The target is an ArsR family transcriptional regulator from a Thermoproteota archaeon.

Target sequence: MKRWVRALFERLESEGFTHEVLVDDVVDELMALGFAYSTARQKLRELVARGLLERVDRKGKVLKIKRREIER

Starting binder sequence: MVKNLSKKDAKKLIKILEKEIKKLKKQIRKVVKKGGMEVVFIDTPRGIVMYLQRIGPVSRETYIKNLIKALRLQRPLRRASRLLIEARKAA

Co-folded model of the target and the binder:
């Protein structure tokens, strides 16, 4: 697991996001790790493509955290 | 931090934060009920964590609308609970 991926999910857990998280909050935490907004959006799409985050709603505002995939 | 806080001021801050946390929990319970969910709040050393469980039966649209509302309250809840932990250390 890449360092920035581990750091992101550690930050989300420390913020109390255990099962669901807002897209805006994931982007904010990625930017807090030092990524520009456009890069944070790209990394968010990577996390969805890898199955670590799952889109829940049609408008794409909520993500499900796939804890079993993160903990493998 | 609350490092420079007097014991008197720390006790006052504790009361304010406990009231705010109770208000936030009440708000979260209201929206999760509307969204066909249950919530459990767990106290941890790093603050309060909430767990949401869908119990239905509500439309998916109603569920998502209220889930978003509950998730927006997570940061204020966590922030207040973390400050409460720090204020209790100073009291």
């Amino acid at each position: 697991m890449k360092r920035w991926v581990r750091a992101l999910f550690e930050r989300l857990e420390s913020e109390g996001f255990t099962h669901e998280v807002l897209v805006d909050d994931v982007v904010d935490e990625l930017m807090a790790l030092g990524f520009a907004y456009s890069t944070a959006r790209q990394k968010l799409r990577e996390l969805v493509a890898r199955g670590l985050l799952e889109r829940v709603d049609r408008k794409g505002k909520v993500l499900k955290i796939k804890r079993r995939e993160i903990e493998r | 931090m609350v490092k420079n806080l007097s014991k008197k001021d720390a006790k006052k801050l504790i009361k304010i934060l406990e009231k705010e946390i109770k208000k936030l929990k009440k708000q979260i319970r209201k929206v999760v009920k509307k969204g066909g969910m249950e919530v459990v709040f767990i106290d941890t050393p790093r603050g309060i964590v909430m767990y949401l469980q869908r119990i239905g039966p509500v439309s998916r649209e109603t569920y998502i609308k209220n889930l978003i509302k509950a998730l927006r309250l997570q940061r204020p809840l966590r922030r207040a609970s973390r400050l409460l932990i720090e204020a209790r250390k100073a009291a």

All structures and the effects of all changes were inferred from computational predictions, and none was measured.

Trial 1, I64V+I68L+R78N, was predicted to impair binding. All three positions lay on the binder's second helix. Ile64 had rested against the target's Asp57, which the smaller valine only grazed. Ile68 had reached the target's Leu22, Lys61 and Val62, whereas leucine kept only Val62. Asn78 still touched the target's Glu15 but lacked the arginine's salt bridge to it and its hydrogen bond to the Ser14 backbone. With contacts thinning at every changed position, no single change could be blamed, and the starting sequence remained the working design.

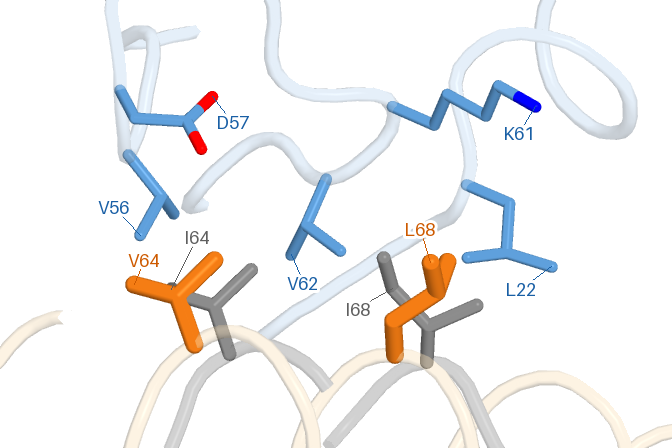
I68L and I64V beside the target's Leu22, Val56, Asp57, Lys61 and Val62, with old side chains in gray, new ones in orange and target residues in blue. Only one of the repeated predictions is pictured each time, with dashes for its possible hydrogen bonds; the text counts only contacts that most of the models share.

In trial 2, I68S was computed to be unfavorable and was dropped. Isoleucine had covered the target's Leu22, Val62 and Lys61, while the serine could not be placed reliably at the interface. A small polar side chain probably left this largely hydrophobic patch uncovered.

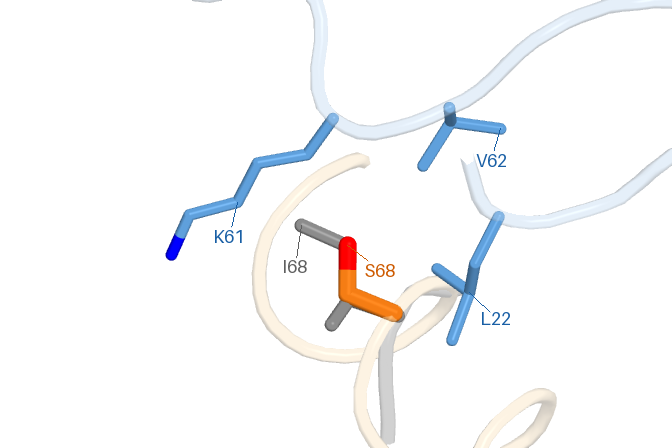
I68S with the target's Leu22, Lys61 and Val62.

Trial 3 made R60E, which was predicted to improve binding and entered the working design. On the second helix, Arg60 had donated a hydrogen bond to the backbone of the target's Val56, a residue that glutamate merely brushed. Farther along, the binder's Gln74 moved its hydrogen bond from the backbone of the target's Glu15 to that of Gly16, and the binder's Arg75 came to lie against Glu15. The contacts at position 60 did not explain the gain.

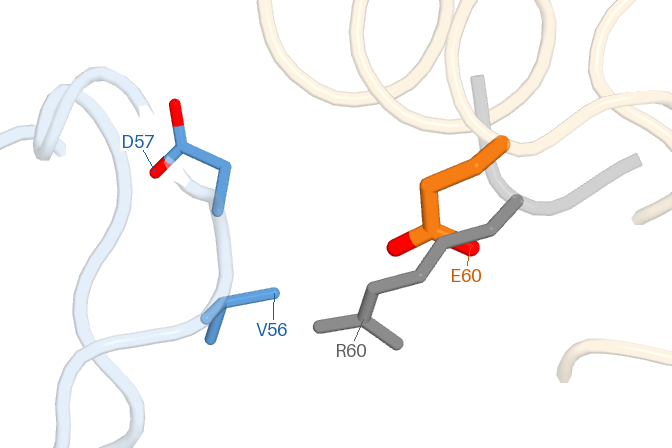
R60E near the target's Val56 and Asp57.

Q74R, in trial 4, gave what was expected to be a weaker binder and was set aside. Gln74, on the same helix, had lain across the target's Gly16 and Phe17 while hydrogen bonding to the Gly16 backbone. Arginine kept only the Phe17 contact. The binder also shifted, so that its Arg75 no longer rested on the target's Glu15 and Phe17, and its Arg72 approached the like-charged Lys61 of the target. The longer side chain seemed to fit this loop poorly, despite the acidic residues nearby.

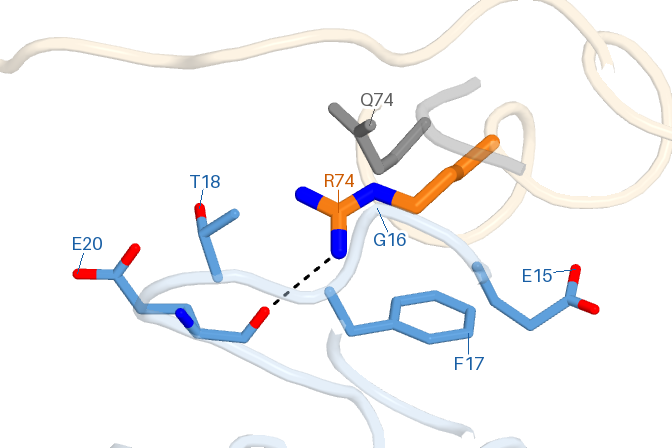
Q74R beside the target's Glu15, Gly16, Phe17, Thr18 and Glu20.

The pair R78K+R79M underperformed in silico in trial 5 and was not kept. In the working design, Arg78 hydrogen bonded to the backbone of the target's Glu13 and Ser14 and touched Glu15 and Gly16. Lysine retained only the Ser14 bond and the Glu15 contact. Next to it on the helix, Arg79 had formed a salt bridge with the target's Glu15, which uncharged methionine could not do. The binder's Arg82 picked up a salt bridge to that glutamate, apparently without making up the loss.

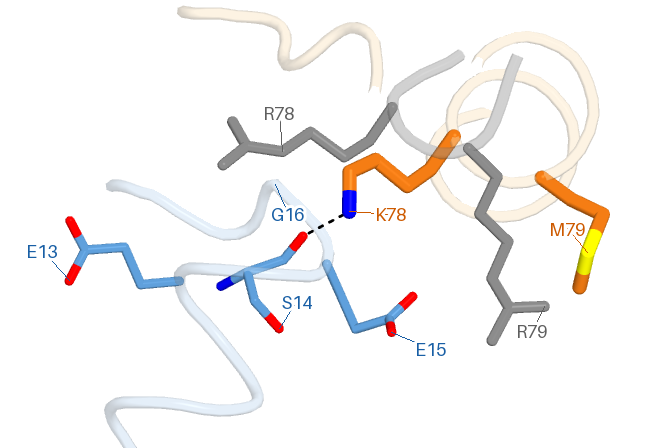
R78K and R79M with the target's Glu13, Ser14, Glu15 and Gly16.

Trial 6 tested Y51W, which was predicted to be neutral. Tyr51, on the binder's second strand, had leaned on the target's His19, and tryptophan made only glancing contact with His19 and Thr18. The larger ring brought no extra packing, and the looser contact seemed to cost little. Tyrosine stayed.

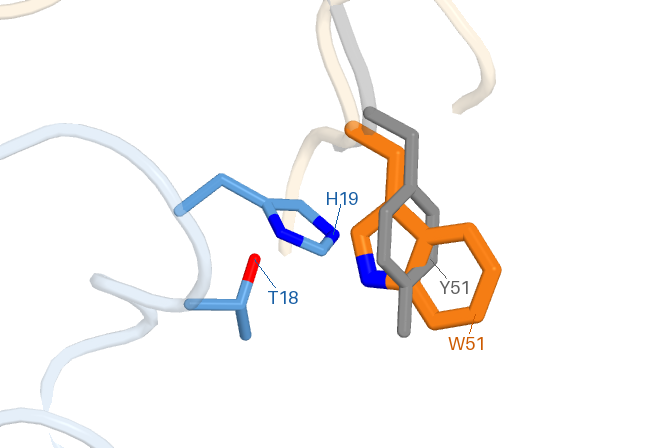
Y51W next to the target's Thr18 and His19.

In trial 7, R78K alone left predicted binding about the same, and arginine was retained. Lysine gave up the hydrogen bond to the target's Glu13 backbone but kept the one to Ser14, along with the contacts to Glu15 and Gly16. This suggested that the setback in trial 5 came from R79M and its lost salt bridge, or from the two changes acting together.

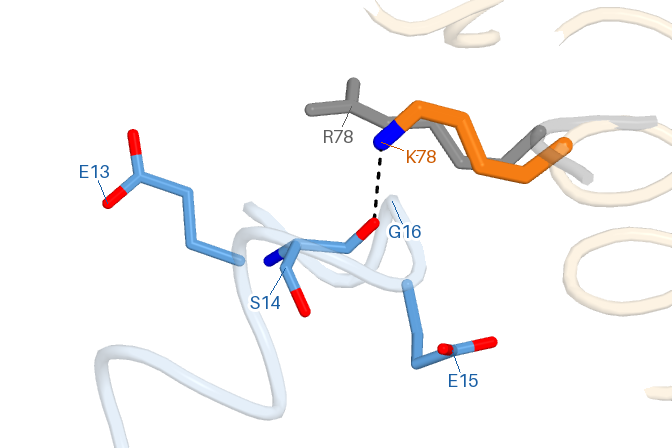
R78K with the target's Glu13, Ser14, Glu15 and Gly16.

E60I, the change in trial 8, was predicted to be deleterious, so glutamate stayed. Glu60 had only skimmed the target's Val56, and isoleucine made no lasting contact at all. Glutamate had now done better in silico than both a basic and a hydrophobic residue here. The reason may have lain in the binder's overall charge or helix stability, since the contacts offered little explanation.

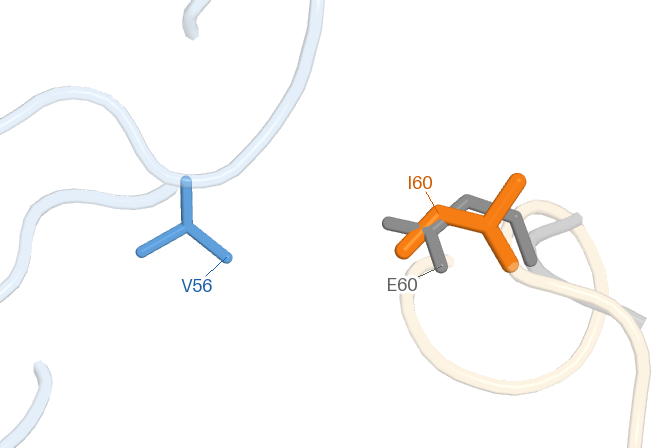
E60I near the target's Val56.

Trial 9 introduced L71Y, which was computed to be strongly unfavorable and was discarded. Leu71, on the second helix, had sat against Glu20, Val21 and Leu22 of a target strand. Tyrosine lost Val21 and reached Phe17 instead, and the binder moved on the target. Its Tyr51 left the target's His19, its Arg75 no longer lay against Glu15 and Phe17, and its Arg72 drew near the target's positive Lys61. The aromatic ring was probably too bulky for a site that leucine filled well.

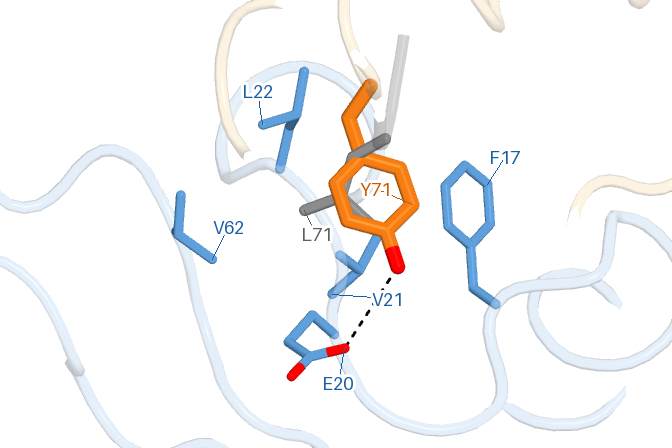
L71Y among the target's Phe17, Glu20, Val21, Leu22 and Val62.

In trial 10, R78L outperformed the working design in silico and was adopted. Leucine kept only the contact with the target's Glu15, giving up arginine's hydrogen bonds to the Glu13 and Ser14 backbone. The binder's Gln74 also lost its hydrogen bond to the target's Gly16. These losses did not account for a gain, but they indicated that position 78 needed neither a positive charge nor those bonds.

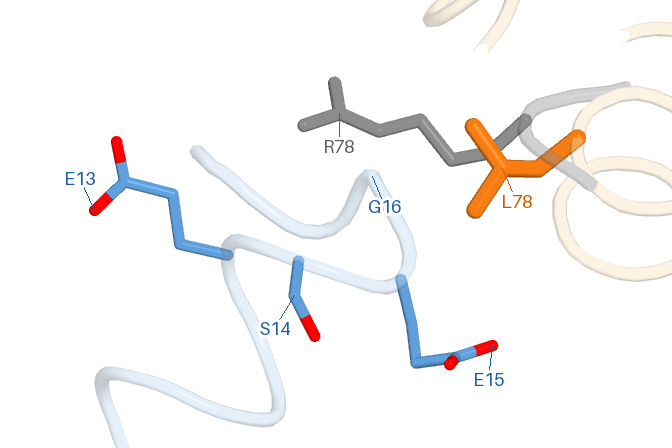
R78L beside the target's Glu13, Ser14, Glu15 and Gly16.

Y51R made no appreciable difference to predicted binding in trial 11 and was not taken up. Arginine lay against the target's His19, as tyrosine had, and added a hydrogen bond to it. Together with the tryptophan result, this suggested that the strand position tolerated large side chains of quite different chemistry.

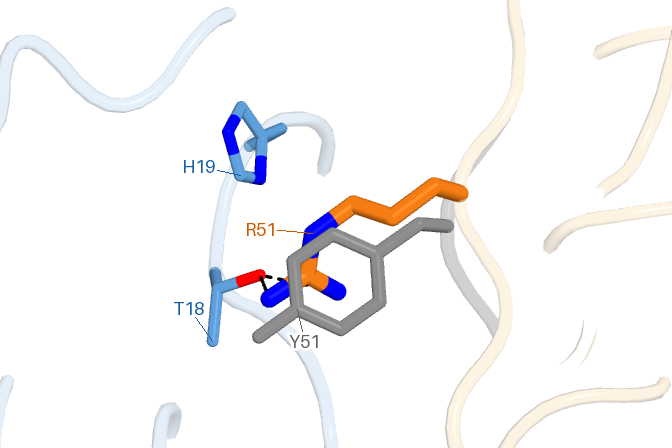
Y51R with the target's Thr18 and His19.

Trial 12 combined I64T+L71Q+L78I and was predicted to impair binding severely. Ile64 had touched the target's Asp57, Leu71 the strand from Glu20 to Leu22, and Leu78 Glu15, but none of the replacements had a dependable modelled position. Making two hydrophobic contacts polar was a plausible cause, although the three changes could not be separated. None was kept.

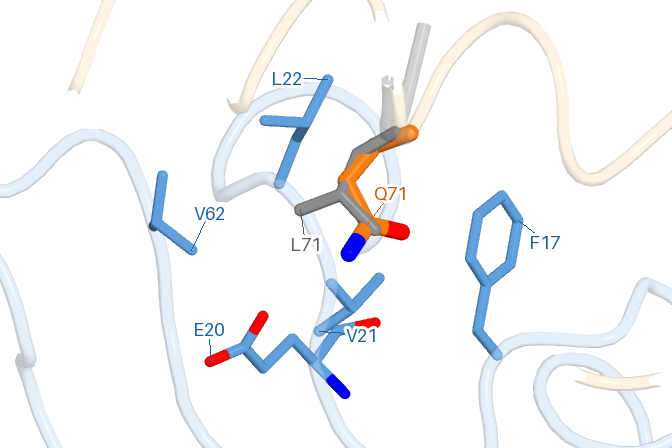
L71Q with the target's Phe17, Glu20, Val21, Leu22 and Val62.

Y51F+I68A+R75M, in trial 13, was expected to be a much weaker binder and was rejected. No trustworthy arrangement of the complex emerged. Arg75, on the second helix, had rested on the target's Phe17 and formed salt bridges with Glu15, Asp25 and Glu29, which methionine had no charge to replace. Alanine removed most of the side chain that had covered the target's Leu22, Lys61 and Val62, and phenylalanine removed the hydroxyl of the ring beside its His19. The changes at 68 and 75 were the likelier culprits, but their shares were unknown.

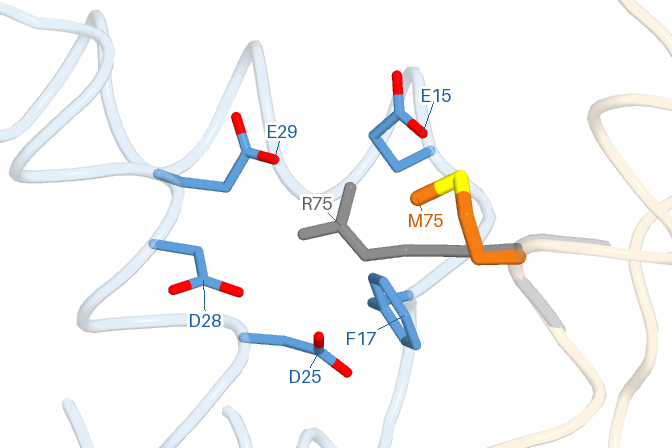
R75M, laid onto the earlier design's pose, with the target's Glu15, Phe17, Asp25, Asp28 and Glu29.

In trial 14, L67R underperformed by a wide margin in silico, and leucine stayed. Leu67, on the second helix, had lain against the target's Val62, whereas arginine formed a salt bridge with the target's Glu20. Its neighbors rearranged, with the binder's Ile68 losing the target's Val62 and its Leu71 trading Val21 for Val62. The new ion pair apparently could not pay for disturbing the hydrophobic center of the interface.

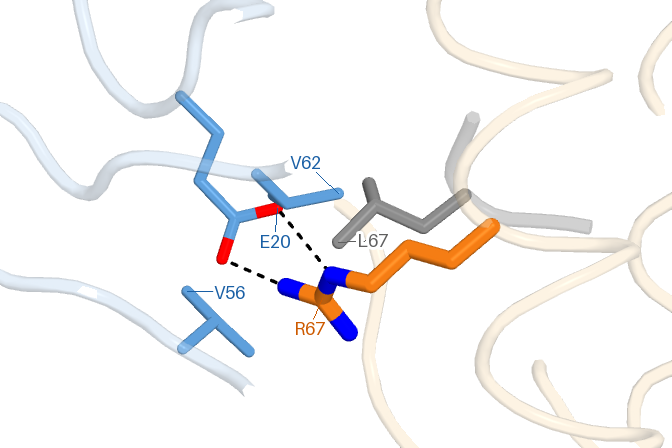
L67R near the target's Glu20, Val56 and Val62.

Trial 15 made Y51A+L71I+R72Y, which was predicted to be highly deleterious and was abandoned. Tyr51 had contacted the target's His19 and Leu71 the strand from Glu20 to Leu22, while Arg72 had only grazed Leu22. The new residues could not be located with confidence. Isoleucine branches closer to the backbone than leucine and may have fitted badly, but the shortened side chain at 51 or the new ring at 72 could also have contributed.

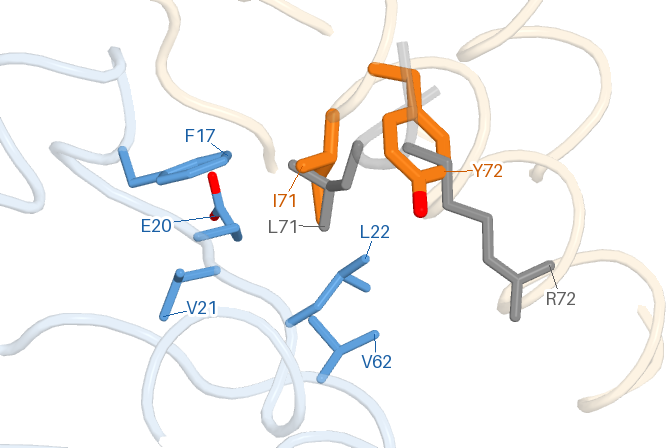
L71I and R72Y with the target's Phe17, Glu20, Val21, Leu22 and Val62.

E61D+L78S was predicted to be beneficial in trial 16, and both changes joined the working design. Position 61, on the second helix, had no steady contact with the target as either acid. Ser78 kept leucine's contact with the target's Glu15 and added hydrogen bonds to the backbone of Ser14 and Glu15. A short hydroxyl side chain could suit the exposed carbonyls at the end of this target helix, though the serine was not tested alone.

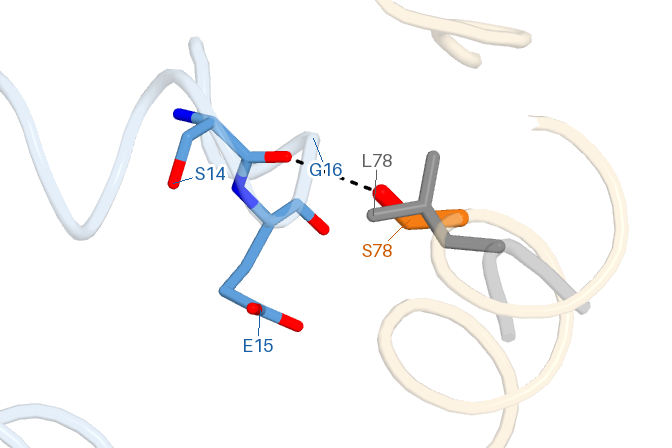
L78S beside the target's Ser14, Glu15 and Gly16.

In trial 17, K15P was computed to have little effect and was left out. Neither lysine nor proline at this position on the binder's first helix engaged the target. Proline usually disrupts helices, so the result was no assurance that the binder's fold would tolerate it.

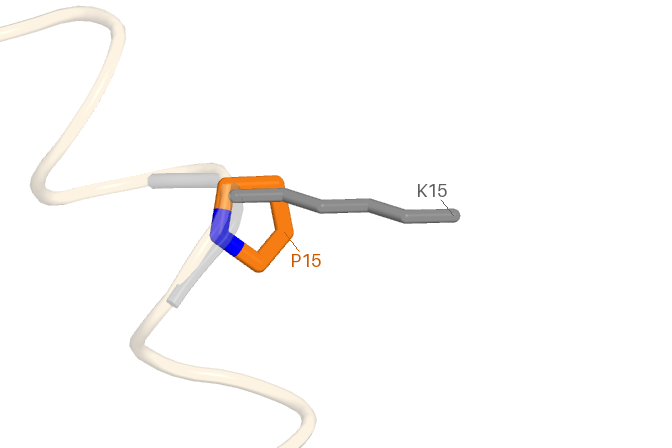
K15P, with no target residue close enough to be drawn.

Trial 18, E38R+V49T+Y51R, was predicted to improve binding, and all three changes were kept. Position 38, on the binder's first strand, made no steady target contact before or after. On the second strand, Val49 had touched the target's Thr18, while threonine lay against Gly16. Arg51 again added a hydrogen bond to the target's His19. Because Y51R alone had been neutral in an earlier design, the gain probably involved the other changes or their combination.

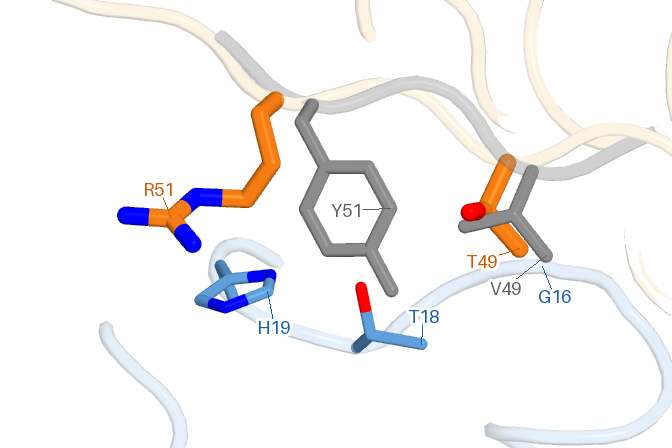
Y51R and V49T with the target's Gly16, Thr18 and His19.

The best design overall carried E38R+V49T+Y51R+R60E+E61D+R78S. It was expected to be a much stronger binder than the start, and its interface was modelled with confidence.

Final binder sequence: MVKNLSKKDAKKLIKILEKEIKKLKKQIRKVVKKGGMRVVFIDTPRGITMRLQRIGPVSEDTYIKNLIKALRLQRPLSRASRLLIEARKAA

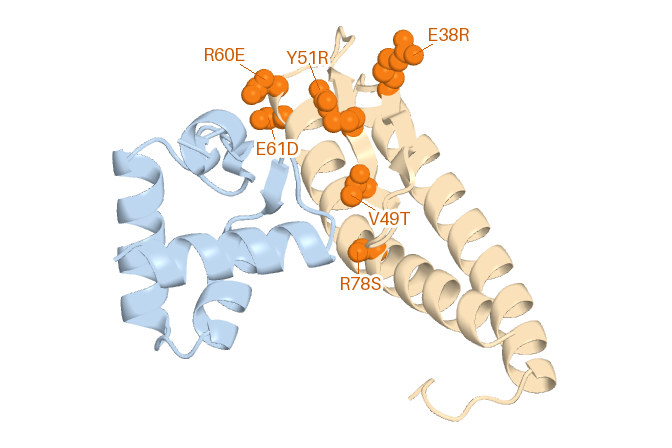
The whole final complex, with the target in pale blue, the binder in pale orange and the side chains that differ from the start as orange spheres.

Against this target, the predictions favored a binder helix with a closely fitted aliphatic center. Leu67, Ile68 and Leu71 covered the target's Val62 and its strand from Glu20 to Leu22, with Ile64 alongside at the target's Asp57. A charge at 67, a small polar residue at 68 and an aromatic ring at 71 were each predicted to be harmful.

Beyond that center, the predictions favored glutamine over arginine at binder position 74, against the target's Gly16 and Phe17. They also supported keeping Arg75 facing the target's Glu15, Asp25 and Glu29, and Arg79 facing Glu15, which the binder's Arg82 reached as well. Arg75 and Arg79, however, were only ever replaced alongside other changes.

The edges allowed more freedom. Binder position 78 did well with leucine or, in combination, with a serine bonded to the target's backbone, and glutamate was preferred at 60. On the binder's strand, Thr49 lay against the target's Gly16, and position 51 accepted large aromatic or basic side chains beside His19. Above all, the predictions argued against buying a new salt bridge or extra bulk at the expense of the central packing.